The target is a MmyB-like transcription regulator ligand binding domain-containing protein from Bifidobacterium.

Target sequence: MEFQPMIHPRIHRTHPDIDQQDILEVWRNALVSAPVINSQGSRKVWLTLGFDGQGRLMELASVNDDARLWMVFHAMTPPSRKTLREFLTRGRD

Starting nanobody, numbered sequentially along the chain: QVQLVESGGGLVQAGGSLRLSCAASGSTSSLVIMGWYRQAPGKERELVAAIVIRRGSTYYADSVKGRFTISRDNAKNTVYLQMNSLKPEDTAVYYCAAIDYVDSESYWGQGTQVTVSS

Structure prediction before any mutation:
Amino acid sequence: MEFQPMIHPRIHRTHPDIDQQDILEVWRNALVSAPVINSQGSRKVWLTLGFDGQGRLMELASVNDDARLWMVFHAMTPPSRKTLREFLTRGRD
Amino acid sequence: QVQLVESGGGLVQAGGSLRLSCAASGSTSSLVIMGWYRQAPGKERELVAAIVIRRGSTYYADSVKGRFTISRDNAKNTVYLQMNSLKPEDTAVYYCAAIDYVDSESYWGQGTQVTVSS
Repeated sequence: MEFQPMIHPRIHRTHPDIDQQDILEVWRNALVSAPVINSQGSRKVWLTLGFDGQGRLMELASVNDDARLWMVFHAMTPPSRKTLREFLTRGRD
Repeated sequence: QVQLVESGGGLVQAGGSLRLSCAASGSTSSLVIMGWYRQAPGKERELVAAIVIRRGSTYYADSVKGRFTISRDNAKNTVYLQMNSLKPEDTAVYYCAAIDYVDSESYWGQGTQVTVSS
């Protein structure tokens, strides 16, 4: 993505091994970025999967208040089993 | 269990090309990503390229962009790394890796040596 997101400072406080640069590398080089369907119809959350500069596979969760204003509020490495299954097994054969 | 077998390494002159292959066998239906890492003597292992098996999305390290191409033959459970315009800096042991969503395990091959002479 061309836009640089805002990164919630709680991520580093709760995950000291994940820096803002790690998150930005994943964001710039995403393998998959797709909305999470919420059955409650509330605010749209997006998941992004990619490798950081250290070669770790990482999942990011973000929200968009405006088409150009992104906030990454969650980062996790390795990605959850659910995320890997739901976002990496789908595709055209 | 998944087994990964690399082939295609060797000695090549700078500017030359090599094609690496990695064949996956065993319980392969839950593999989601395959890729290549490399490690040169005295250096940390680094990710070179990766591909999402079903979607075909790819990642390349900046050092290899435009020179290396990763591809997959889904019918053969095989991933290829086409390496063009090779440089002495590409000399390393290249490891195939795969990621499985079921047990969150990473699988690794034994490695194949690539040596690029000037």

Every structure and outcome here was predicted by computer, not measured.

## Mutant 1: CDR1 and CDR3

The binder's V to P at position 32, I to Y at 33 and Y to A at 101 came first. Binding outlook: likely very negative.

No reliable complex emerged. Originally, binder V32 and I33 shared target L88, I33 also reached F51 and L57, and binder Y101 lay against target L84, R85 and T89. The edits disturbed much of this largely hydrophobic footprint at once. The starting design remained the incumbent.

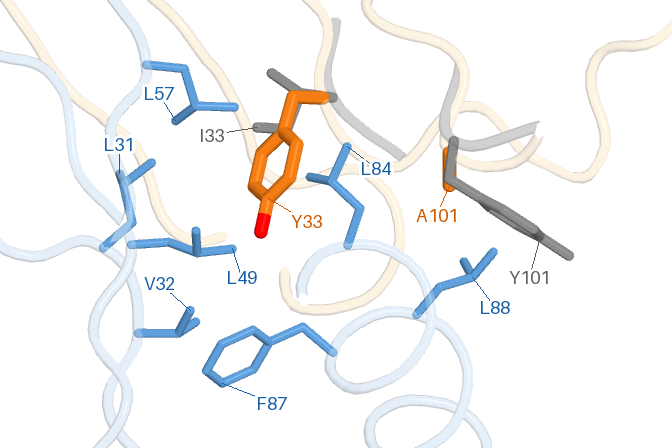
I to Y at 33 and Y to A at 101 near target L57, L84 and L88, with old side chains gray, new ones orange and target residues blue. Throughout, dashed lines are the polar contacts of just the one model drawn; the text counts only contacts that most of the models share.

## Mutant 2: all three CDRs

Swapping in I to N at position 33, R to L at 54 and S to T at 104 was predicted to leave a much weaker binder.

Its placement was uncertain. Asparagine put a polar group where isoleucine had met hydrophobic residues, and leucine could not keep binder R54's salt bridge to target D93. Binder S104 had only grazed target R81. None of the edits was kept.

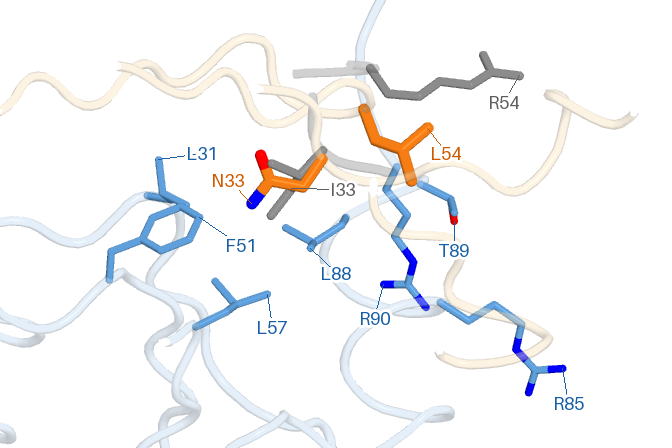
I to N at 33 and R to L at 54, overlaid on the earlier pose, near target F51, L57 and T89.

## Mutant 3: CDR2 and CDR3

Let's talk about V to K at position 52 and V to F at 102. They hurt predicted binding badly.

No dependable pose was found. Binder V52 had sat against target L31 and L88, probably an awkward place for a charge. Binder V102 had hydrogen-bonded to target R81 through its backbone, which a bulky ring might have displaced. The incumbent stayed.

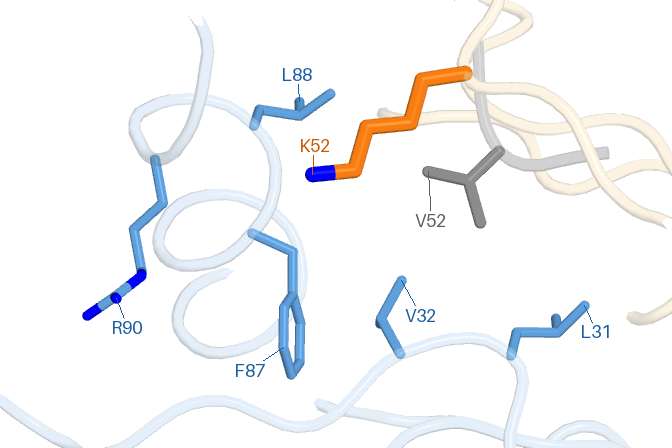
V to K at 52 near target L31 and L88.

## Mutant 4: CDR2 and CDR3

Next came A to F at position 50 and Y to M at 101. Binding outlook: likely far poorer.

The complex could not be modelled with confidence. Binder A50 already touched target F51, so phenylalanine may have lacked room, while methionine removed the ring lying along the target's helix. Both were dropped.

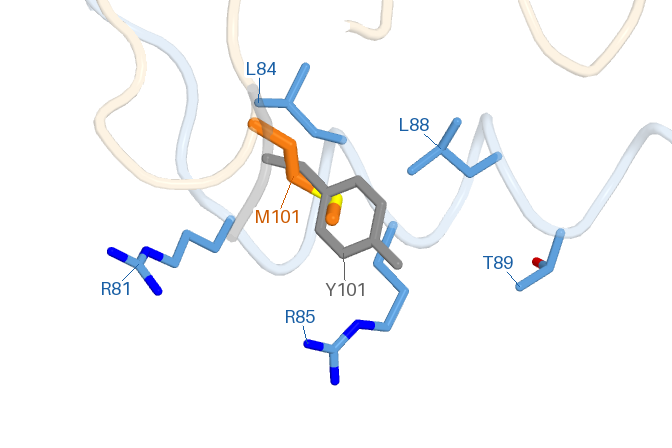
Y to M at 101 near target L84, R85 and T89.

## Mutant 5: CDR1 and CDR3

Swapping in V to N at position 32 and Y to E at 101 was expected to weaken binding greatly.

Again the pose was unresolved. Asparagine was a polar replacement for the valine touching target L88, and glutamate traded an aromatic surface for a charge. Either could have been responsible, and the incumbent stood.

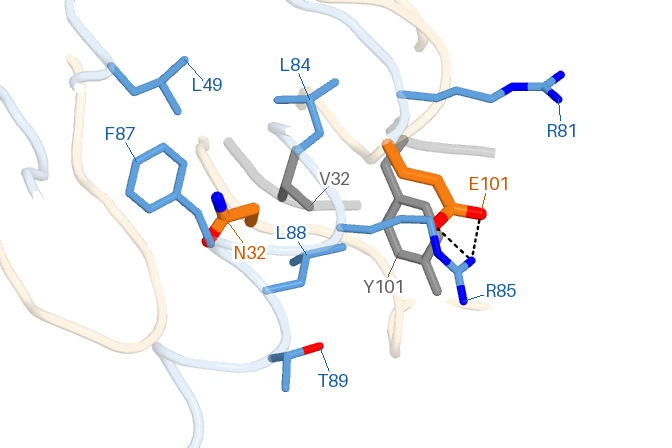
V to N at 32 and Y to E at 101 near target R81, R85 and L88.

## Mutant 6: CDR2 and CDR3

Consider R to W at position 55 and Y to E at 101. They left predicted binding about the same.

Binder R55 had touched target V32; tryptophan added F87, R90 and G91, with a hydrogen bond to F87's backbone. Binder E101 formed salt bridges with target R81 and R85. Losses between binder I33 and target F51 and L88 may have offset these gains. Glutamate was evidently tolerable in this company, casting suspicion on mutant 5's asparagine. The incumbent held.

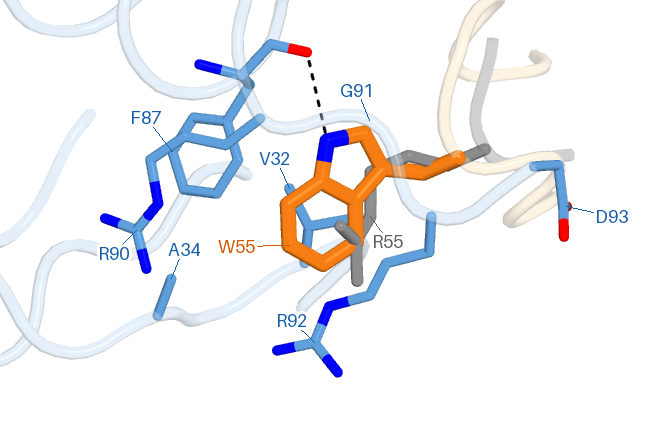
R to W at 55 near target V32, F87, R90 and G91.

## Mutant 7: CDR1 and CDR2

This mutant carried L to I at position 31, R to S at 54 and S to V at 57. Binding outlook: likely positive.

Binder S54 gave up arginine's salt bridge to target D93 but hydrogen-bonded to L88's backbone and nestled against T89 and R92. Binder V57 lost serine's backbone bond to target L31 while offering that leucine a hydrophobic neighbor. Binder I31 merely brushed target R92. The credit could not be divided, and all three edits entered the new incumbent.

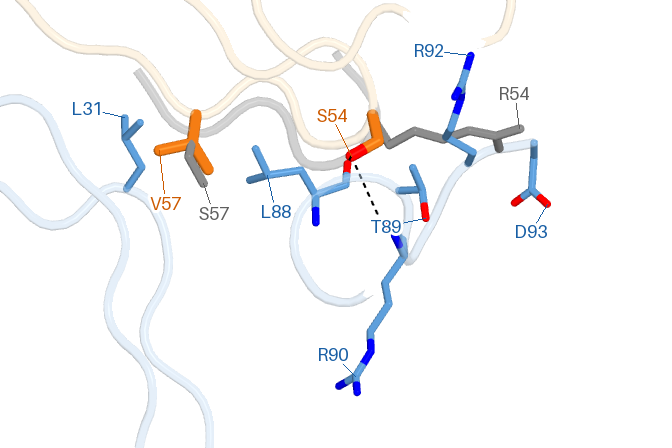
R to S at 54 and S to V at 57 near target L31, L88 and D93.

## Mutant 8: CDR2

Swapping in R to Y at position 55 and V to S at 57 was predicted to leave a weaker binder.

Tyrosine spread over target V32, F87, R90 and G91, where arginine had made only glancing contact. Serine regained its hydrogen bond to target L31 but lost valine's hydrophobic contact, and binder I33 and V52 let go of target L88. The losses apparently outweighed the gains, and neither edit was kept.

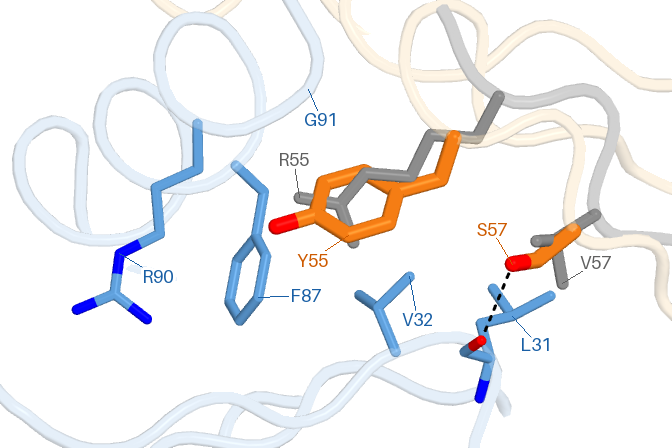
R to Y at 55 and V to S at 57 near target L31, V32 and F87.

## Mutant 9: CDR2 and CDR3

Let's talk about S to G at position 54 and S to L at 104. They hurt predicted binding.

Glycine lost serine's hydrogen bond to target L88 and its contacts with T89 and R92. Leucine leaned more firmly on target R81, and binder D62 gained a salt bridge to target R28, but these seemingly did not compensate. The incumbent stayed.

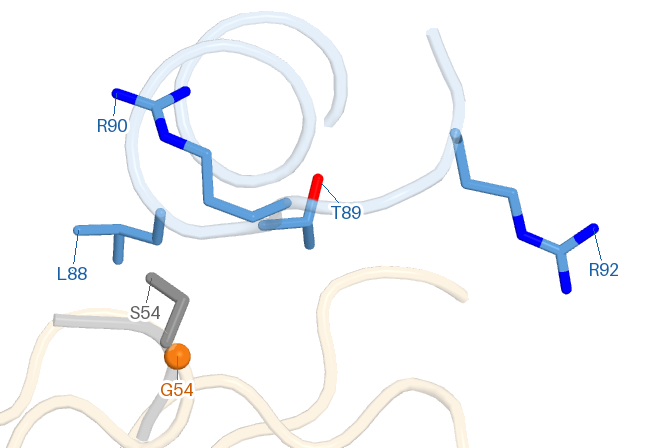
S to G at 54 near target L88, T89 and R92.

## Mutant 10: CDR2 and CDR3

The edits were S to T at position 54 and Y to I at 101. Binding outlook: likely negative.

Threonine preserved the bond to target L88's backbone but lost T89 and R92. Isoleucine retained target L84 and R85 without reaching T89. Both branched side chains covered less of the target, a plausible cost, and both were discarded.

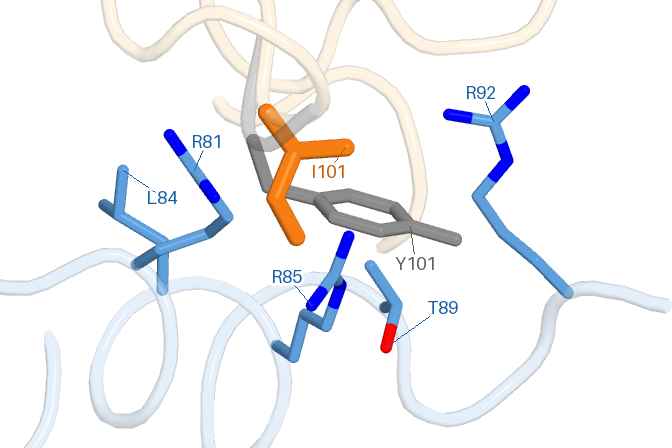
Y to I at 101 near target L84, R85 and T89.

## Mutant 11: CDR2

Swapping in T to S at position 58 and Y to I at 59 left a far weaker binder in the prediction.

No trustworthy pose came back. Binder T58 had hardly met target L31, whereas binder Y59 had rested against target N29 and F51. Losing that aromatic ring was the likelier problem, though it was not tested alone. The incumbent stood.

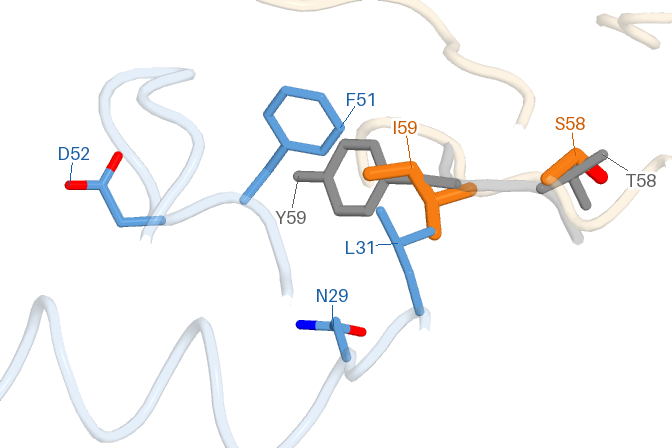
T to S at 58 and Y to I at 59, overlaid on the earlier pose, near target N29, L31 and F51.

## Mutant 12: CDR2 and CDR3

Take R to Y at position 55 and S to W at 106. They helped predicted binding.

Tyrosine replaced arginine's faint contacts by settling against target V32, F87 and G91. Tryptophan reached target F51 and L57, where serine had made no lasting contact. Covering these hydrophobic strand residues probably helped, although binder I33 lost target F51 and L88. The same tyrosine had appeared in mutant 8, so its companions mattered. This pair joined the incumbent.

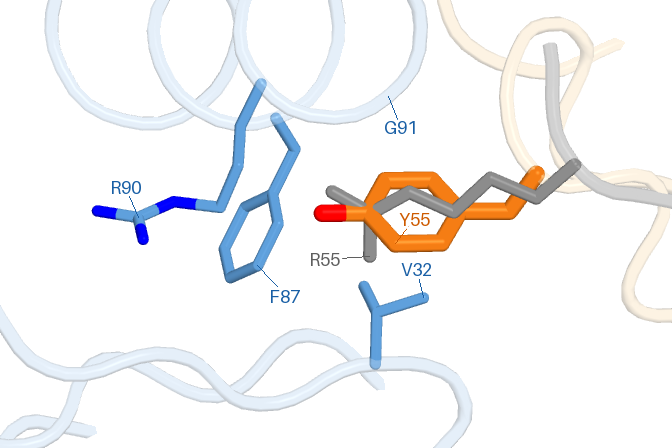
R to Y at 55 near target V32, F87 and G91.

## Mutant 13: CDR1 and CDR2

Next were V to W at position 32 and V to Y at 52. Binding outlook: likely very negative.

The binder had no convincing placement. Its V32 had been touching target L84, and its V52 target L31. Large rings may simply have overfilled spaces suited to valine. Neither was retained.

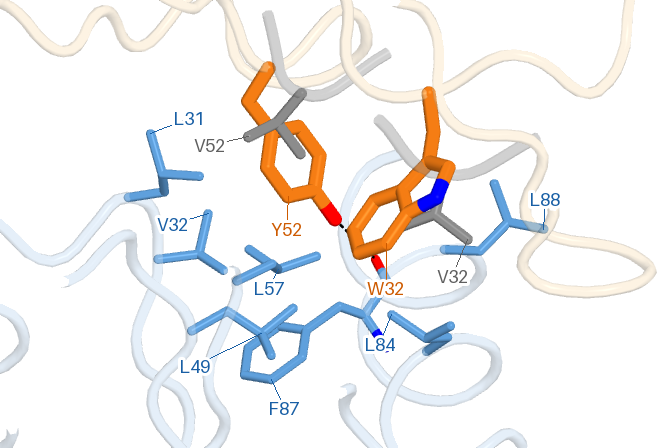
V to W at 32 and V to Y at 52 near target L31, L84 and L88.

## Mutant 14: CDR2

Swapping in S to R at position 54 and V to S at 57 was expected to leave a weaker binder.

Arginine exchanged serine's contact with target G91 for hydrogen bonds to the backbone of L88 and R90. At 57, a backbone bond again replaced hydrophobic contact with target L31. As in mutant 8, extra hydrogen bonds did not bring a better prediction. The incumbent held.

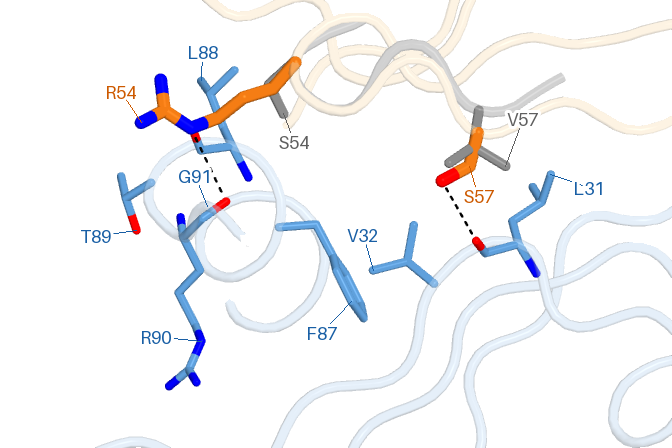
S to R at 54 and V to S at 57 near target L31, L88 and R90.

## Mutant 15: CDR1 and CDR2

Let's talk about I to V at position 31 and A to Y at 50. They hurt predicted binding severely.

Valine lost only a faint touch on target L88. Tyrosine kept alanine's contact with target F51 and added L31, but binder V57 and Y59 lost that same leucine. Together with mutant 4, this suggested that a ring at 50 crowded its neighbors. Both edits were dropped.

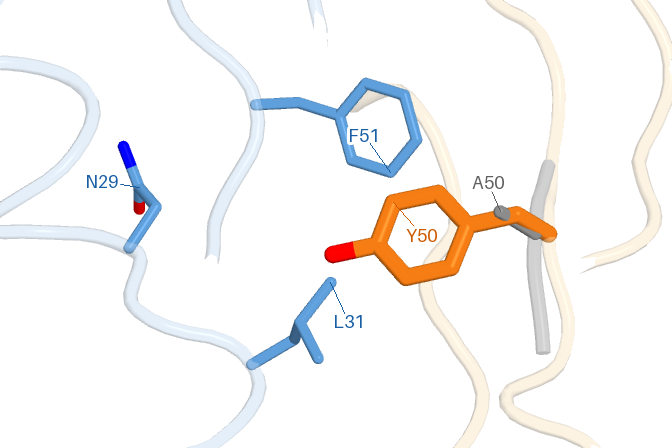
A to Y at 50 near target L31 and F51.

## Mutant 16: CDR1 and CDR3

This mutant had I to V at position 33 and S to A at 104. Binding outlook: likely positive.

Valine kept isoleucine's contact with target L57. Alanine stayed against target R81 but lost serine's hydrogen bond to P79's backbone, and binder I99 lost target L57. The contacts did not explain the gain. Both edits went into the incumbent.

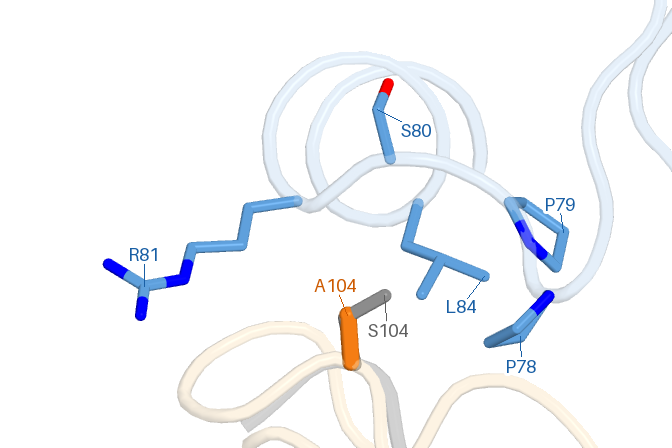
S to A at 104 near target P79 and R81.

## Mutant 17: CDR2 and CDR3

Swapping in Y to F at position 55, I to R at 99 and A to G at 104 was predicted to leave a much weaker binder.

Phenylalanine kept tyrosine's partners and added target R90. Arginine retained target L84 and reached P78, but brought positive charge toward an arginine-rich helix. Glycine loosened the contact with target R81. The CDR3 edits therefore looked the likelier culprits, and the incumbent stayed.

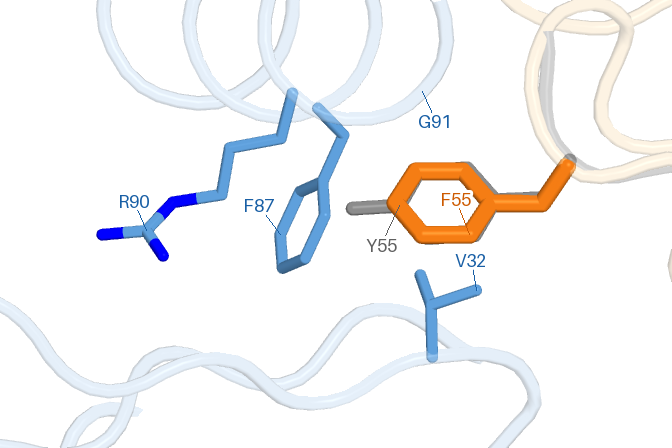
Y to F at 55 near target V32, F87 and R90.

## Mutant 18: CDR2 and CDR3

Consider S to R at position 54, Y to R at 55 and A to G at 104. They hurt predicted binding.

Binder R54 lost serine's hydrogen bond to target L88. Binder R55 gained a salt bridge to target D93 but gave up F87, and glycine only skimmed target R81. Binder S29 also lost its backbone bond to target R92. The salt bridge apparently could not cover these losses, and nothing was kept.

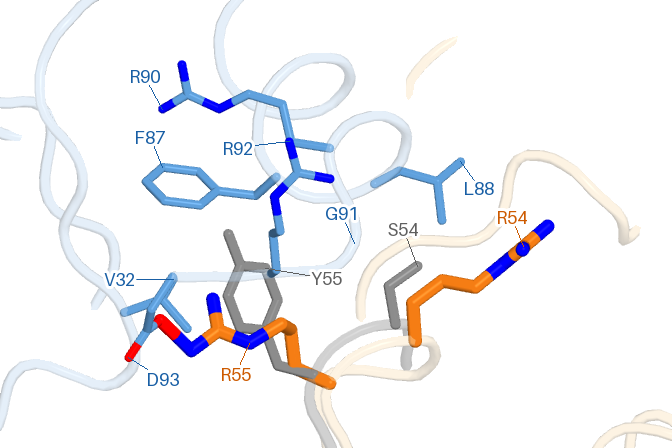
S to R at 54 and Y to R at 55 near target F87, L88 and D93.

## Mutant 19: all three CDRs

The edits were V to T at position 32, S to R at 54 and W to S at 106. Binding outlook: likely far poorer.

Threonine still met target L84, though with a more polar side chain. Arginine kept the bond to target L88 but lost G91, and binder S29 again lost its bond to target R92. Serine abandoned tryptophan's contact with target L57. Less hydrophobic cover plausibly contributed, and the incumbent remained.

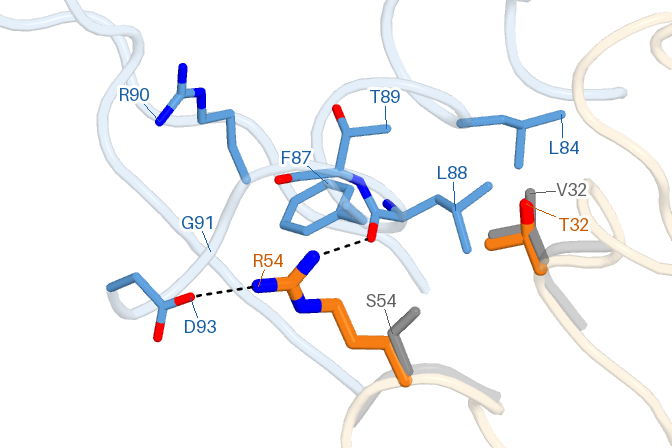
V to T at 32 and S to R at 54 near target L84, L88 and G91.

## What the predictions favor

Mutant 16 was the best design overall, with a confidently modelled interface and far better predicted binding than the start. It carried I31, V33, S54, Y55, V57, A104 and W106.

Final sequence: QVQLVESGGGLVQAGGSLRLSCAASGSTSSIVVMGWYRQAPGKERELVAAIVISYGVTYYADSVKGRFTISRDNAKNTVYLQMNSLKPEDTAVYYCAAIDYVDAEWYWGQGTQVTVSS

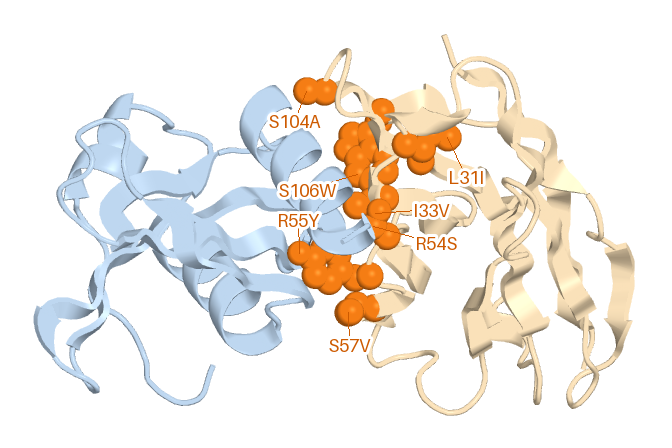
The final complex, with the target pale blue, the binder pale orange and side chains that differ from the start as orange spheres.

Because edits always came in groups, each preference is an inference. On the target's strands, the predictions favored compact hydrophobic binder residues: V33 against target L57, A50 against F51, and V52 and V57 against L31. Larger residues fitted nearby, with binder Y59 against target L31 and F51, and W106 against L57. In the binder's framework, L47 rested on target F51, and Y37 hydrogen-bonded to target G55's backbone.

Along the target's helical surface, they favored binder V32 and I99 against target L84, and Y101 across L84, R85 and L88, though glutamate at 101 was tolerated alongside W55. Binder S54 supplied a small hydrogen-bond donor for target L88's backbone, Y55 a ring for target V32 and F87, and A104 a small contact with target R81. The backbones of binder S29 and V102 bonded to target R92 and R81, respectively.

The predictions disfavored designs with rings at binder positions 32, 50 or 52, polar replacements at 32, 33, 52 or 57, arginine at 99, glycine at 54 or 104, or loss of the ring at 59 or 106. Overall, they favored well-fitted hydrophobic contact over arginines at 54 and 55 reaching for target D93.